Fitting a minibinder to a mycobacterial DNA-binding protein

How can a small helical protein grip a surface that mixes charged side chains with exposed nonpolar ones? Charges need partners or water, while nonpolar groups favor close-fitting cover. This site, on a DNA-binding protein from Mycobacteriaceae, poses both problems across its helices and loops.

The target sequence, possibly one domain of the protein: MTHSPEYESLKHASNRTGISVWTLREKIASGELRAYRFSDKPGAAIRVRRVDVDALFKPVIPDTIYAGQRRK

The starting binder, 93 residues long: SRRLRYLRRFLRRMLRGFRRRGIELSDELVRAGSRLLTREALARGFSVEVFLDFARYIRREDPPLDVRILREVINNVLEEMEEEAEEEEQQQQ

Predicted structure:
């Protein structure tokens, strides 16, 4: 069985998910998506975790129906 | 310095990317933008945010520029340089 890499490039993540590379960069800058680099050198290659990219997808309608005093 | 060499390379490739599309940024924008990018990168590091702020600067100073082209040019240069850095790291191992 073939497993996807745990870490992937932004280009690979973009091709896999349909999220643009520019949007991925924006999510990294905002702190919404954690990025990893191999070194402190300028321009070091950026990697992201596959599961963290997938977690960017959120339900269109929040599961929370309990806003306010709607308890039973 | 390694950081200054990286920034000069980024700027040269970015300008080449625009030129391939028939776009010339004004000399004033390029000079002021280069100083701003260098100052921010040296002070704040080579974070993703610094380069995104630079893209916003260009968009603000050259409003007719299509934002999709701006993003594509900058992203292509960043990806190219990131791939080169990865190859150098692997060869050093």
């Amino acid at each position: 069985m073939t497993h996807s890499p745990e870490y992937e490039s932004l280009k690979h993540a973009s091709n896999r998910t349909g999220i643009s590379v520019w949007t991925l960069r924006e999510k990294i800058a905002s702190g919404e998506l954690r990025a990893y680099r191999f070194s402190d050198k300028p321009g070091a290659a950026i990697r992201v975790r596959r599961v963290d990219v997938d977690a960017l997808f959120k339900p269109v309608i929040p599961d929370t129906i309990y806003a306010g005093q709607r308890r039973k | 310095s390694r950081r200054l060499r990286y920034l000069r390379r980024f700027l040269r490739r970015m300008l080449r990317g625009f030129r391939r599309r028939g776009i010339e940024l004004s000399d004033e924008l390029v000079r002021a933008g280069s100083r701003l990018l260098t100052r921010e990168a040296l002070a704040r590091g080579f974070s993703v945010e610094v380069f995104l702020d630079f893209a916003r600067y260009i968009r603000r100073e050259d409003p007719p520029l299509d934002v999709r082209i701006l993003r594509e040019v900058i992203n292509n240069v960043l990806e190219e340089m990131e791939e080169e850095a990865e190859e150098e790291e692997q060869q050093q191992q």

All structures and binding outcomes here come from computer predictions, with nothing measured. Each mutant is compared with its parent, the best design up to that point. Mutations are always in the binder, and target residues are marked as such.

1. Q: In binder helix 4, N75 touches target V21 and W22 and hydrogen-bonds to target R25, which also forms a salt bridge with binder E82. What does N75->S/E82->D do?

A: The mutant outperforms the starting design in silico and becomes the parent. S75 touches only target V21, while D82 lies against target A45, hydrogen-bonds to the target backbone at I46 and pairs with target R47. Binder E79 gains contacts with target V21 and the K11 backbone, binder F46 reaches target G43, and binder Y6 leaves target P42. The shorter acid may suit the target loop, though the two mutations cannot be judged separately.

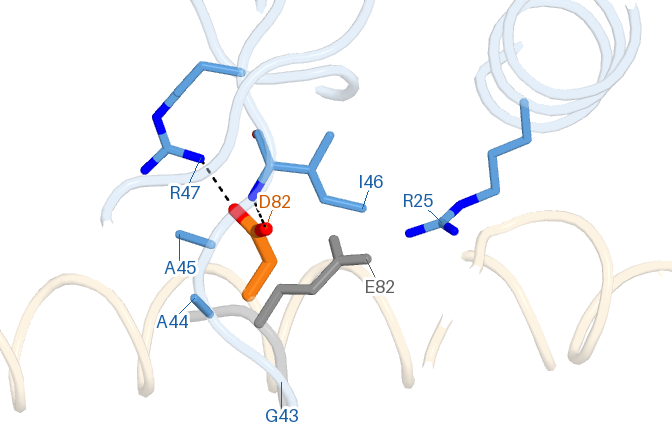
E82->D, with the old side chain gray, the new one orange, and target residues including R25, A45, I46 and R47 blue. Here and below, any dashes link polar atoms that lie close in one sampled model; the discussion ignores those that don't recur across predictions.

2. Q: F46, in a binder loop, makes a backbone hydrogen bond to target R37 and rests on target P42 and G43. How does F46->Y fare?

A: It underperforms the parent by a wide margin in silico, and no reliable binding arrangement emerges. Tyrosine adds only a hydroxyl, so this spot may lack room or a polar partner for it.

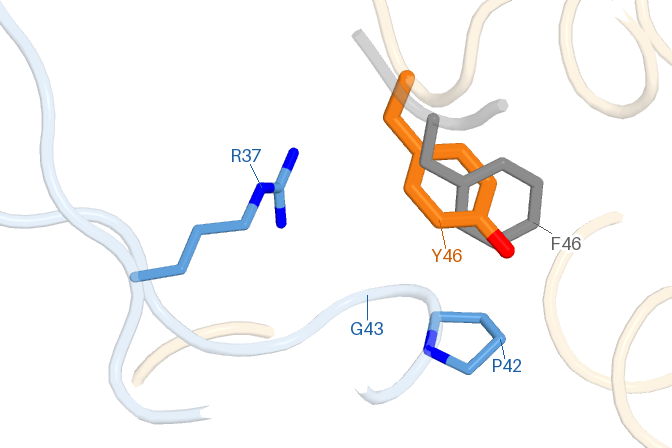
F46->Y, overlaid on the parent's pose beside target R37, P42 and G43.

3. Q: F51 in helix 3 has no consistent target contact. In helix 4, I74 touches target W22 and E83 pairs with target K11. What follows from F51->L/I74->L/E83->Q?

A: In silico the mutant badly underperforms, and its placement is uncertain. Altered packing within the binder, a different shape against the tryptophan or the lost charge could each contribute.

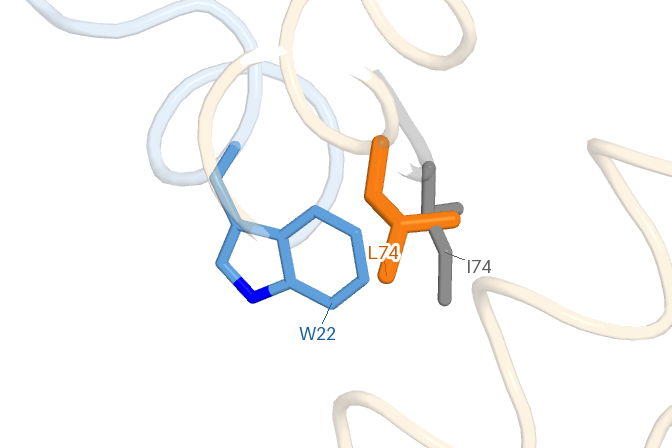
I74->L, overlaid on the parent's pose beside target W22.

4. Q: Binder F46 meets target R37, P42 and G43. E79 in helix 4 touches target K11 and V21, hydrogen-bonds to that lysine's backbone and forms a salt bridge with target R25. What about F46->V/E79->R?

A: This pair greatly underperforms in silico, yielding no dependable complex. Arginine would put a positive charge near target K11 and R25, making repulsion plausible, although this mutant does not isolate it.

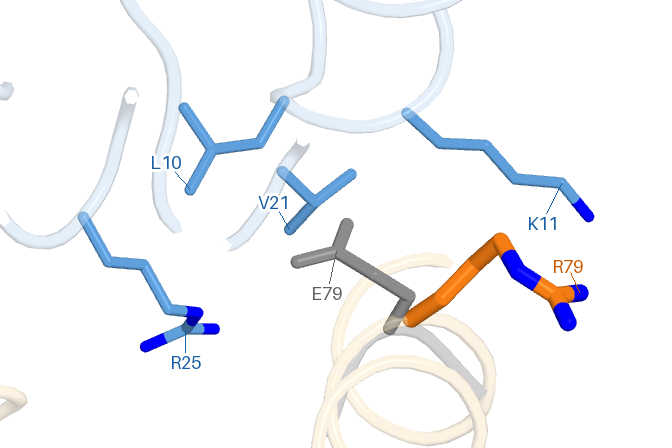
E79->R, overlaid on the parent's pose among target L10, K11, V21 and R25.

5. Q: E86 in helix 4 lies against target F38 and pairs with target R47. What happens when E86->D shortens it?

A: The mutant underperforms in silico. D86 keeps the salt bridge but no longer touches target F38. Binder S75 also loses target V21, and binder E89 loses its salt bridge to target K41. Reaching the aromatic ring may matter in a way that charge cannot replace.

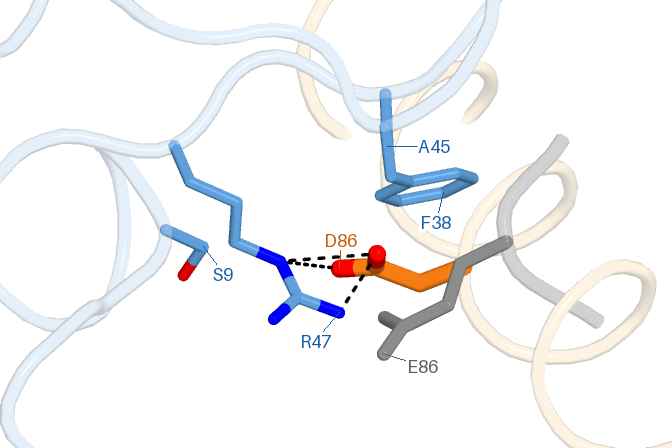
E86->D with target S9, F38, A45 and R47.

6. Q: The small S75 in helix 4 sits against target V21. How does S75->Y compare?

A: It underperforms heavily in silico and cannot be placed with confidence. Serine and asparagine both fit here in the models, so the aromatic ring is probably too bulky.

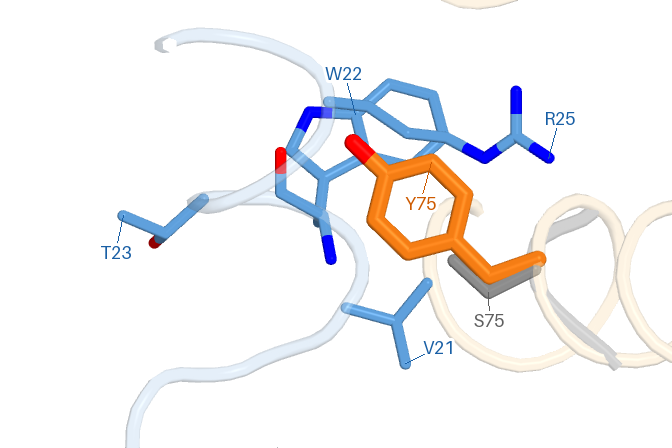
S75->Y, overlaid on the parent's pose near target V21, W22, T23 and R25.

7. Q: L78 in helix 4 lies along target R25. What does L78->E bring?

A: The mutant falls far short, underperforming in silico with no settled binding mode. An acid near arginine looks attractive, but arginine also has a hydrocarbon stem, which leucine probably covers better.

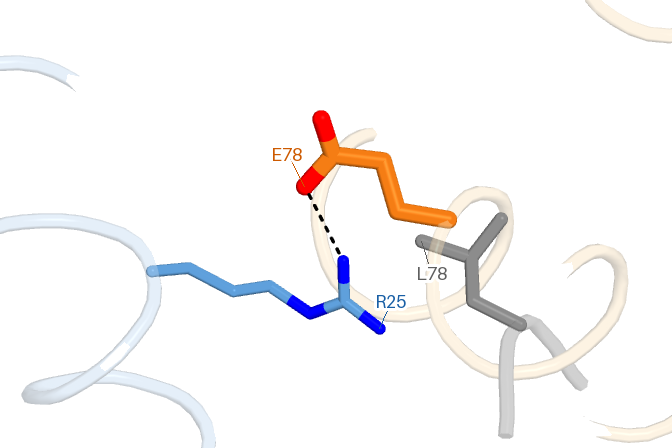
L78->E beside target R25.

8. Q: Y6 in helix 1 touches target G43. In helix 4, R71 rests on target W22, and D82 engages target A45, I46 and R47. What is the effect of Y6->L/R71->K/D82->E?

A: The combination strongly underperforms in silico, leaving the interface unresolved. Lengthening D82 may spoil its loop contacts, but the starting design formed a modelled complex with glutamate there, so the other mutations may share responsibility.

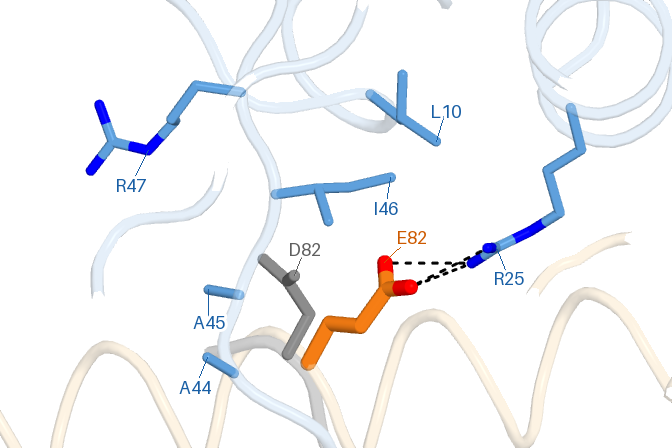
D82->E with target L10, R25, A44, A45, I46 and R47.

9. Q: A55 in helix 3 touches target W22, while binder E86 meets target F38 and R47. How does A55->V/E86->D do?

A: In silico it underperforms severely, without a trustworthy pose. E86->D alone costs less, which suggests that the branched valine adds a penalty, perhaps by crowding the tryptophan.

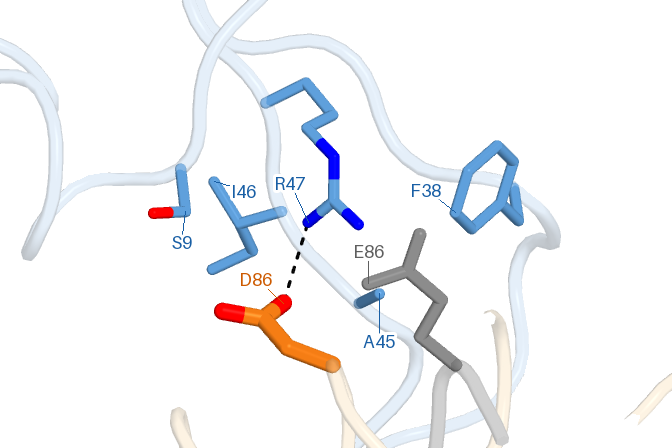
E86->D amid target S9, F38, A45, I46 and R47.

10. Q: A85 in helix 4 faces target A44 and A45. What comes of A85->I?

A: The mutant underperforms by a large margin in silico, and its position on the target is unclear. Alanines allow two backbones to approach closely, and isoleucine may force them apart.

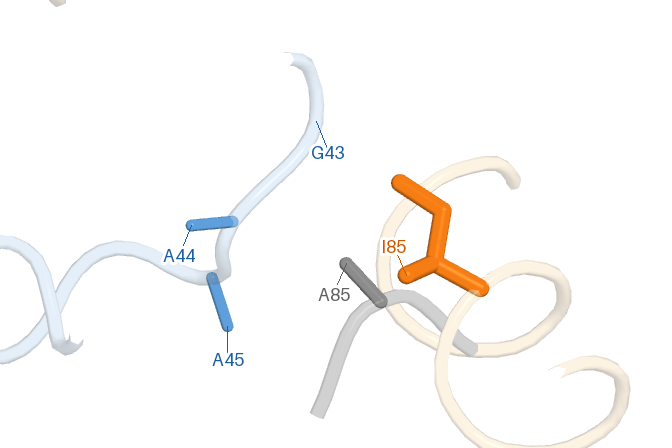
A85->I beside target G43, A44 and A45.

11. Q: R3 in helix 1 touches target P42, binder F51 has no regular target partner, and binder E86 meets target F38 and R47. Where does R3->I/F51->I/E86->D land?

A: It greatly underperforms the parent in silico and gives no reliable complex. The loss exceeds that of E86->D alone. Both mutants that replace F51 fare poorly, hinting at a role in the binder's fold, but neither isolates it.

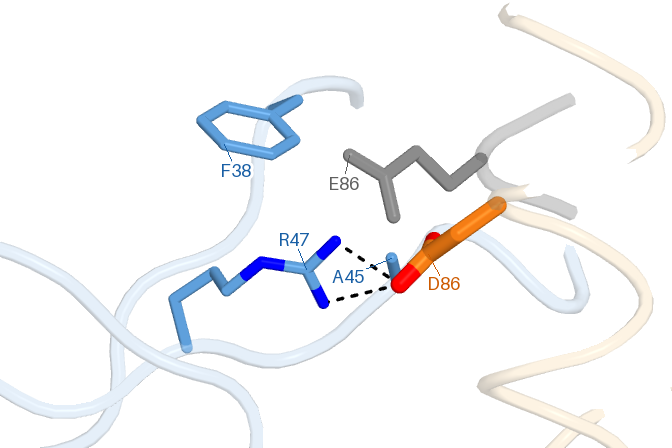
E86->D next to target F38, A45 and R47.

12. Q: L52 in helix 3 spans target W22, R25 and E26. Binder R71 also touches target W22, and binder L78 touches target R25. What does L52->T/R71->I/L78->A do?

A: It underperforms sharply in silico, with no convincing placement. All three side chains get shorter, which probably uncovers much of the target helix, though their individual shares are unknown.

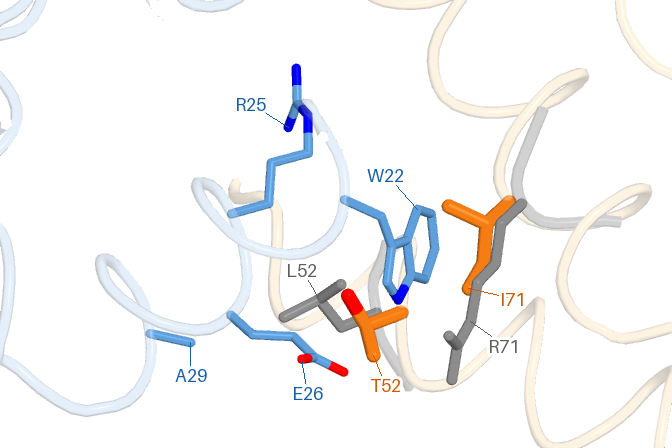
L52->T/R71->I, overlaid on the parent's pose by target W22, R25, E26 and A29.

13. Q: E49 in helix 3 touches target A29, and E89 in helix 4 forms a salt bridge with target K41. How does E49->N/E89->R fare?

A: The pair underperforms badly in silico, and no clear binding mode remains. Reversing a charge beside the target lysine is a likely cause, although E49->N may contribute.

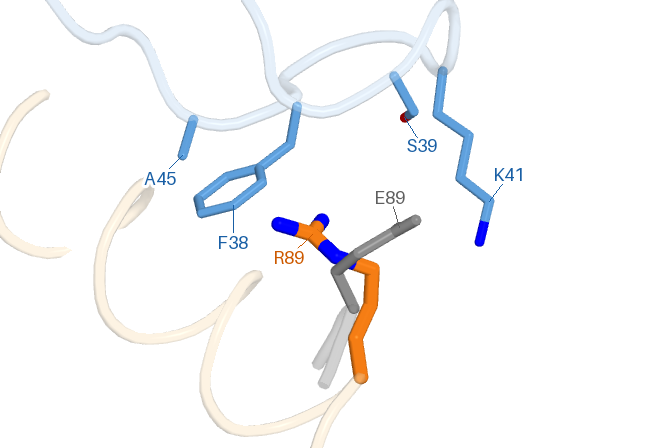
E89->R, overlaid on the parent's pose near target F38, S39, K41 and A45.

14. Q: Binder R3 touches target P42, E28 in binder helix 2 has no lasting target contact, and V48 in helix 3 nestles against target R25 and I28. What results from R3->E/E28->D/V48->G?

A: In silico the mutant underperforms drastically, its pose left uncertain. Glycine removes valine's nonpolar surface and tends to destabilize helices, making V48->G a reasonable but unproven suspect.

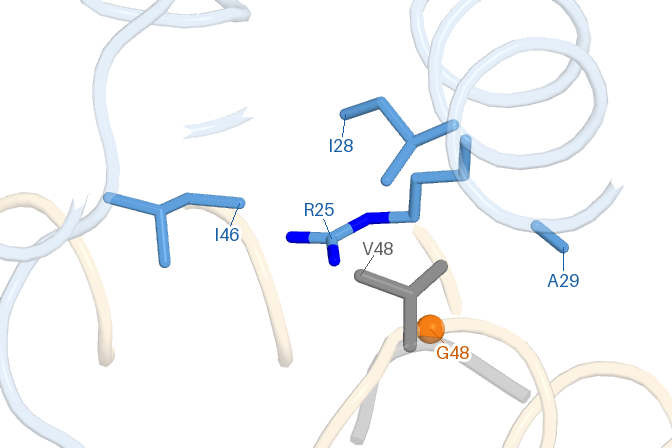
V48->G with target R25, I28, A29 and I46.

15. Q: Binder E86 still lies against target F38 and pairs with target R47. What happens with E86->L?

A: The mutant outperforms the parent by a wide margin in silico and replaces it. L86 nestles against target F38 and A45, giving up the salt bridge. Binder E83 and E89 lose their pairings with target K11 and K41, and binder A85 leaves target A44. Covering this nonpolar patch apparently outweighs those losses, perhaps because binder D82 already supplies a partner for target R47.

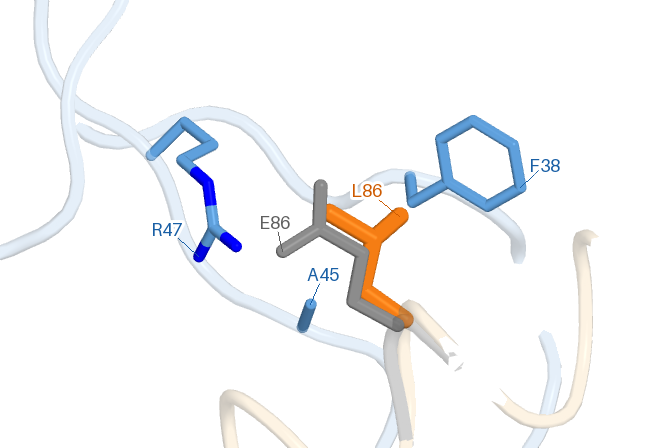
E86->L beside target F38, A45 and R47.

16. Q: In the new parent, L78 continues to rest on target R25. How does L78->F compare?

A: It underperforms heavily in silico, with no dependable placement. Since glutamate also fares poorly here, the position seems to need leucine's size and shape as well as its nonpolar character.

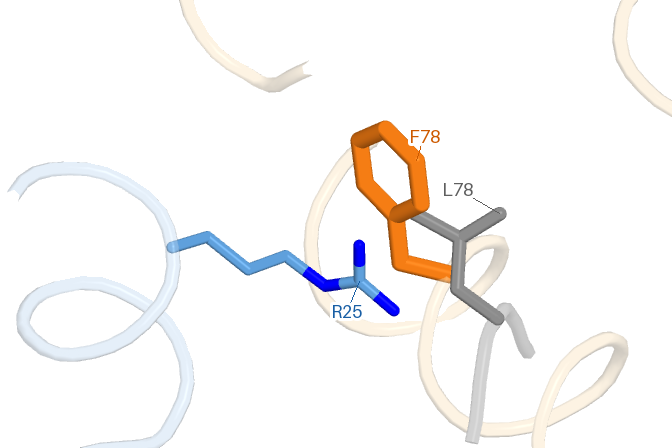
L78->F beside target R25.

17. Q: Binder R3 touches target P42, binder F46 meets target R37, P42 and G43, and P64 in a binder loop has no persistent target contact. What does R3->E/F46->V/P64->S do?

A: It outperforms the parent in silico, and all three mutations carry forward. E3 still touches target P42, V46 only grazes the old phenylalanine's partners, and S64 gains no regular contact. These contacts do not explain the gain, though less positive charge may suit this basic site. The result also points toward E79->R in mutant 4 and V48->G in mutant 14 as the likelier culprits, with the caveat that the parent has changed.

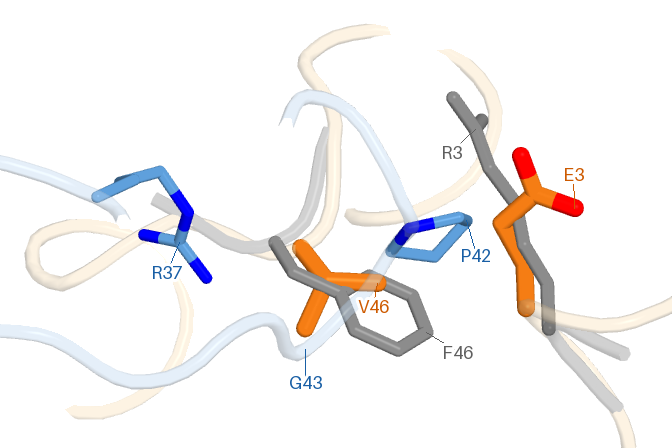
R3->E/F46->V with target R37, P42 and G43.

18. Q: Binder L52 covers target W22, R25 and E26. What follows from L52->F?

A: The mutant underperforms in silico. F52 keeps those partners and adds target A29, so the contacts alone do not account for the decline. The rigid ring may fit the target helix less comfortably than leucine.

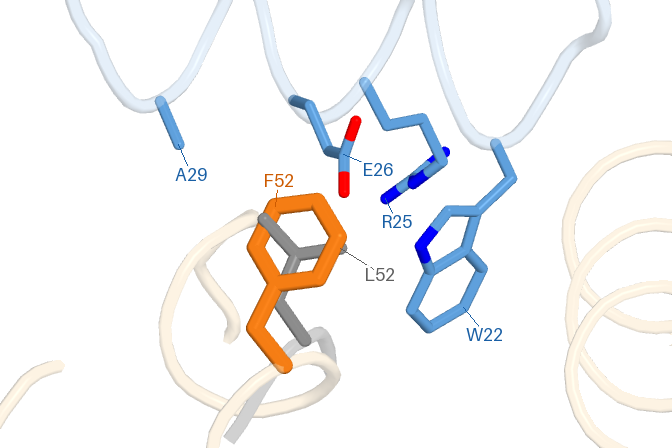
L52->F against target W22, R25, E26 and A29.

19. Q: Binder Y6 touches target G43, binder E49 touches target A29, and binder L52 spans target W22, R25 and E26. How does Y6->H/E49->Q/L52->V fare?

A: In silico it underperforms the parent. H6 and Q49 keep their partners, while V52 trades target E26 for A29. Binder S75 leaves target V21 and hydrogen-bonds to target R25, binder A85 gains target A45, and binder E79 loses target L10. The shorter valine may shift the binder's seating, but no single mutation can be blamed.

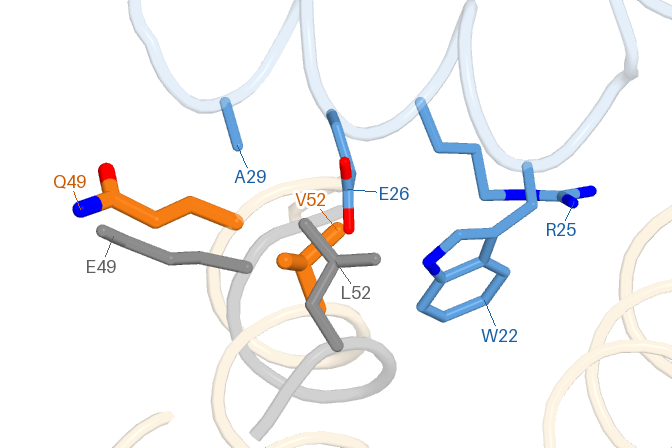
E49->Q/L52->V with target W22, R25, E26 and A29.

The best design overall is mutant 17, which carries R3->E/F46->V/P64->S/N75->S/E82->D/E86->L. It far outperforms the starting design in silico, and its interface is predicted with confidence.

Its sequence: SRELRYLRRFLRRMLRGFRRRGIELSDELVRAGSRLLTREALARGVSVEVFLDFARYIRREDPSLDVRILREVISNVLEEMDEEALEEEQQQQ

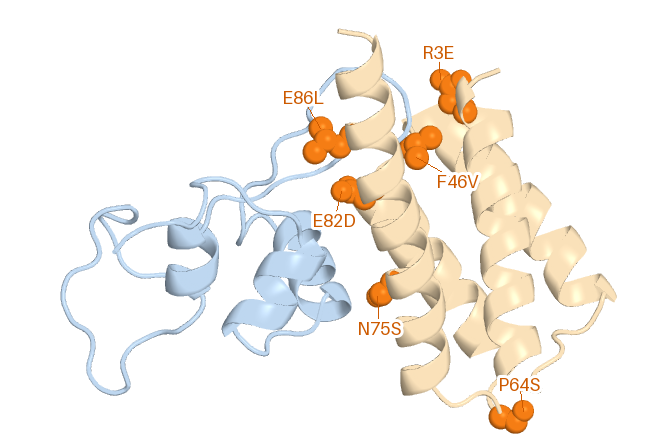
The final complex, with the target pale blue, the binder pale orange and side chains that differ from the start as orange spheres.

On the target helix, the predictions favor closely fitted, mostly nonpolar side chains. Binder L52, A55, R71 and I74 surround target W22, while binder V48, L52 and L78 cover target R25. Leucine is the best residue tried at binder positions 52 and 78, and a small serine at 75 suits target V21. Binder E79 adds an acid that pairs with target R25 and hydrogen-bonds to the target backbone at K11.

Along the target loop, the predictions favor a short acid at binder position 82, facing target R47 and the I46 backbone, and leucine at binder position 86, against target F38 and A45. That leucine is the only gain traced to a single mutation. Binder helix 1 touches target P42 and G43, and binder E89 and Q92 hydrogen-bond to target S39 and K41, respectively. An aromatic ring at binder position 46 appears dispensable.

The predictions disfavor added bulk at binder positions 52, 75, 78 and 85, and probably 55, as well as tyrosine at 46, glutamate at 78 and aspartate at 86. With less certainty, because the mutations come in combinations, they also argue against arginine at 79 or 89, glycine at 48 and replacing binder F51.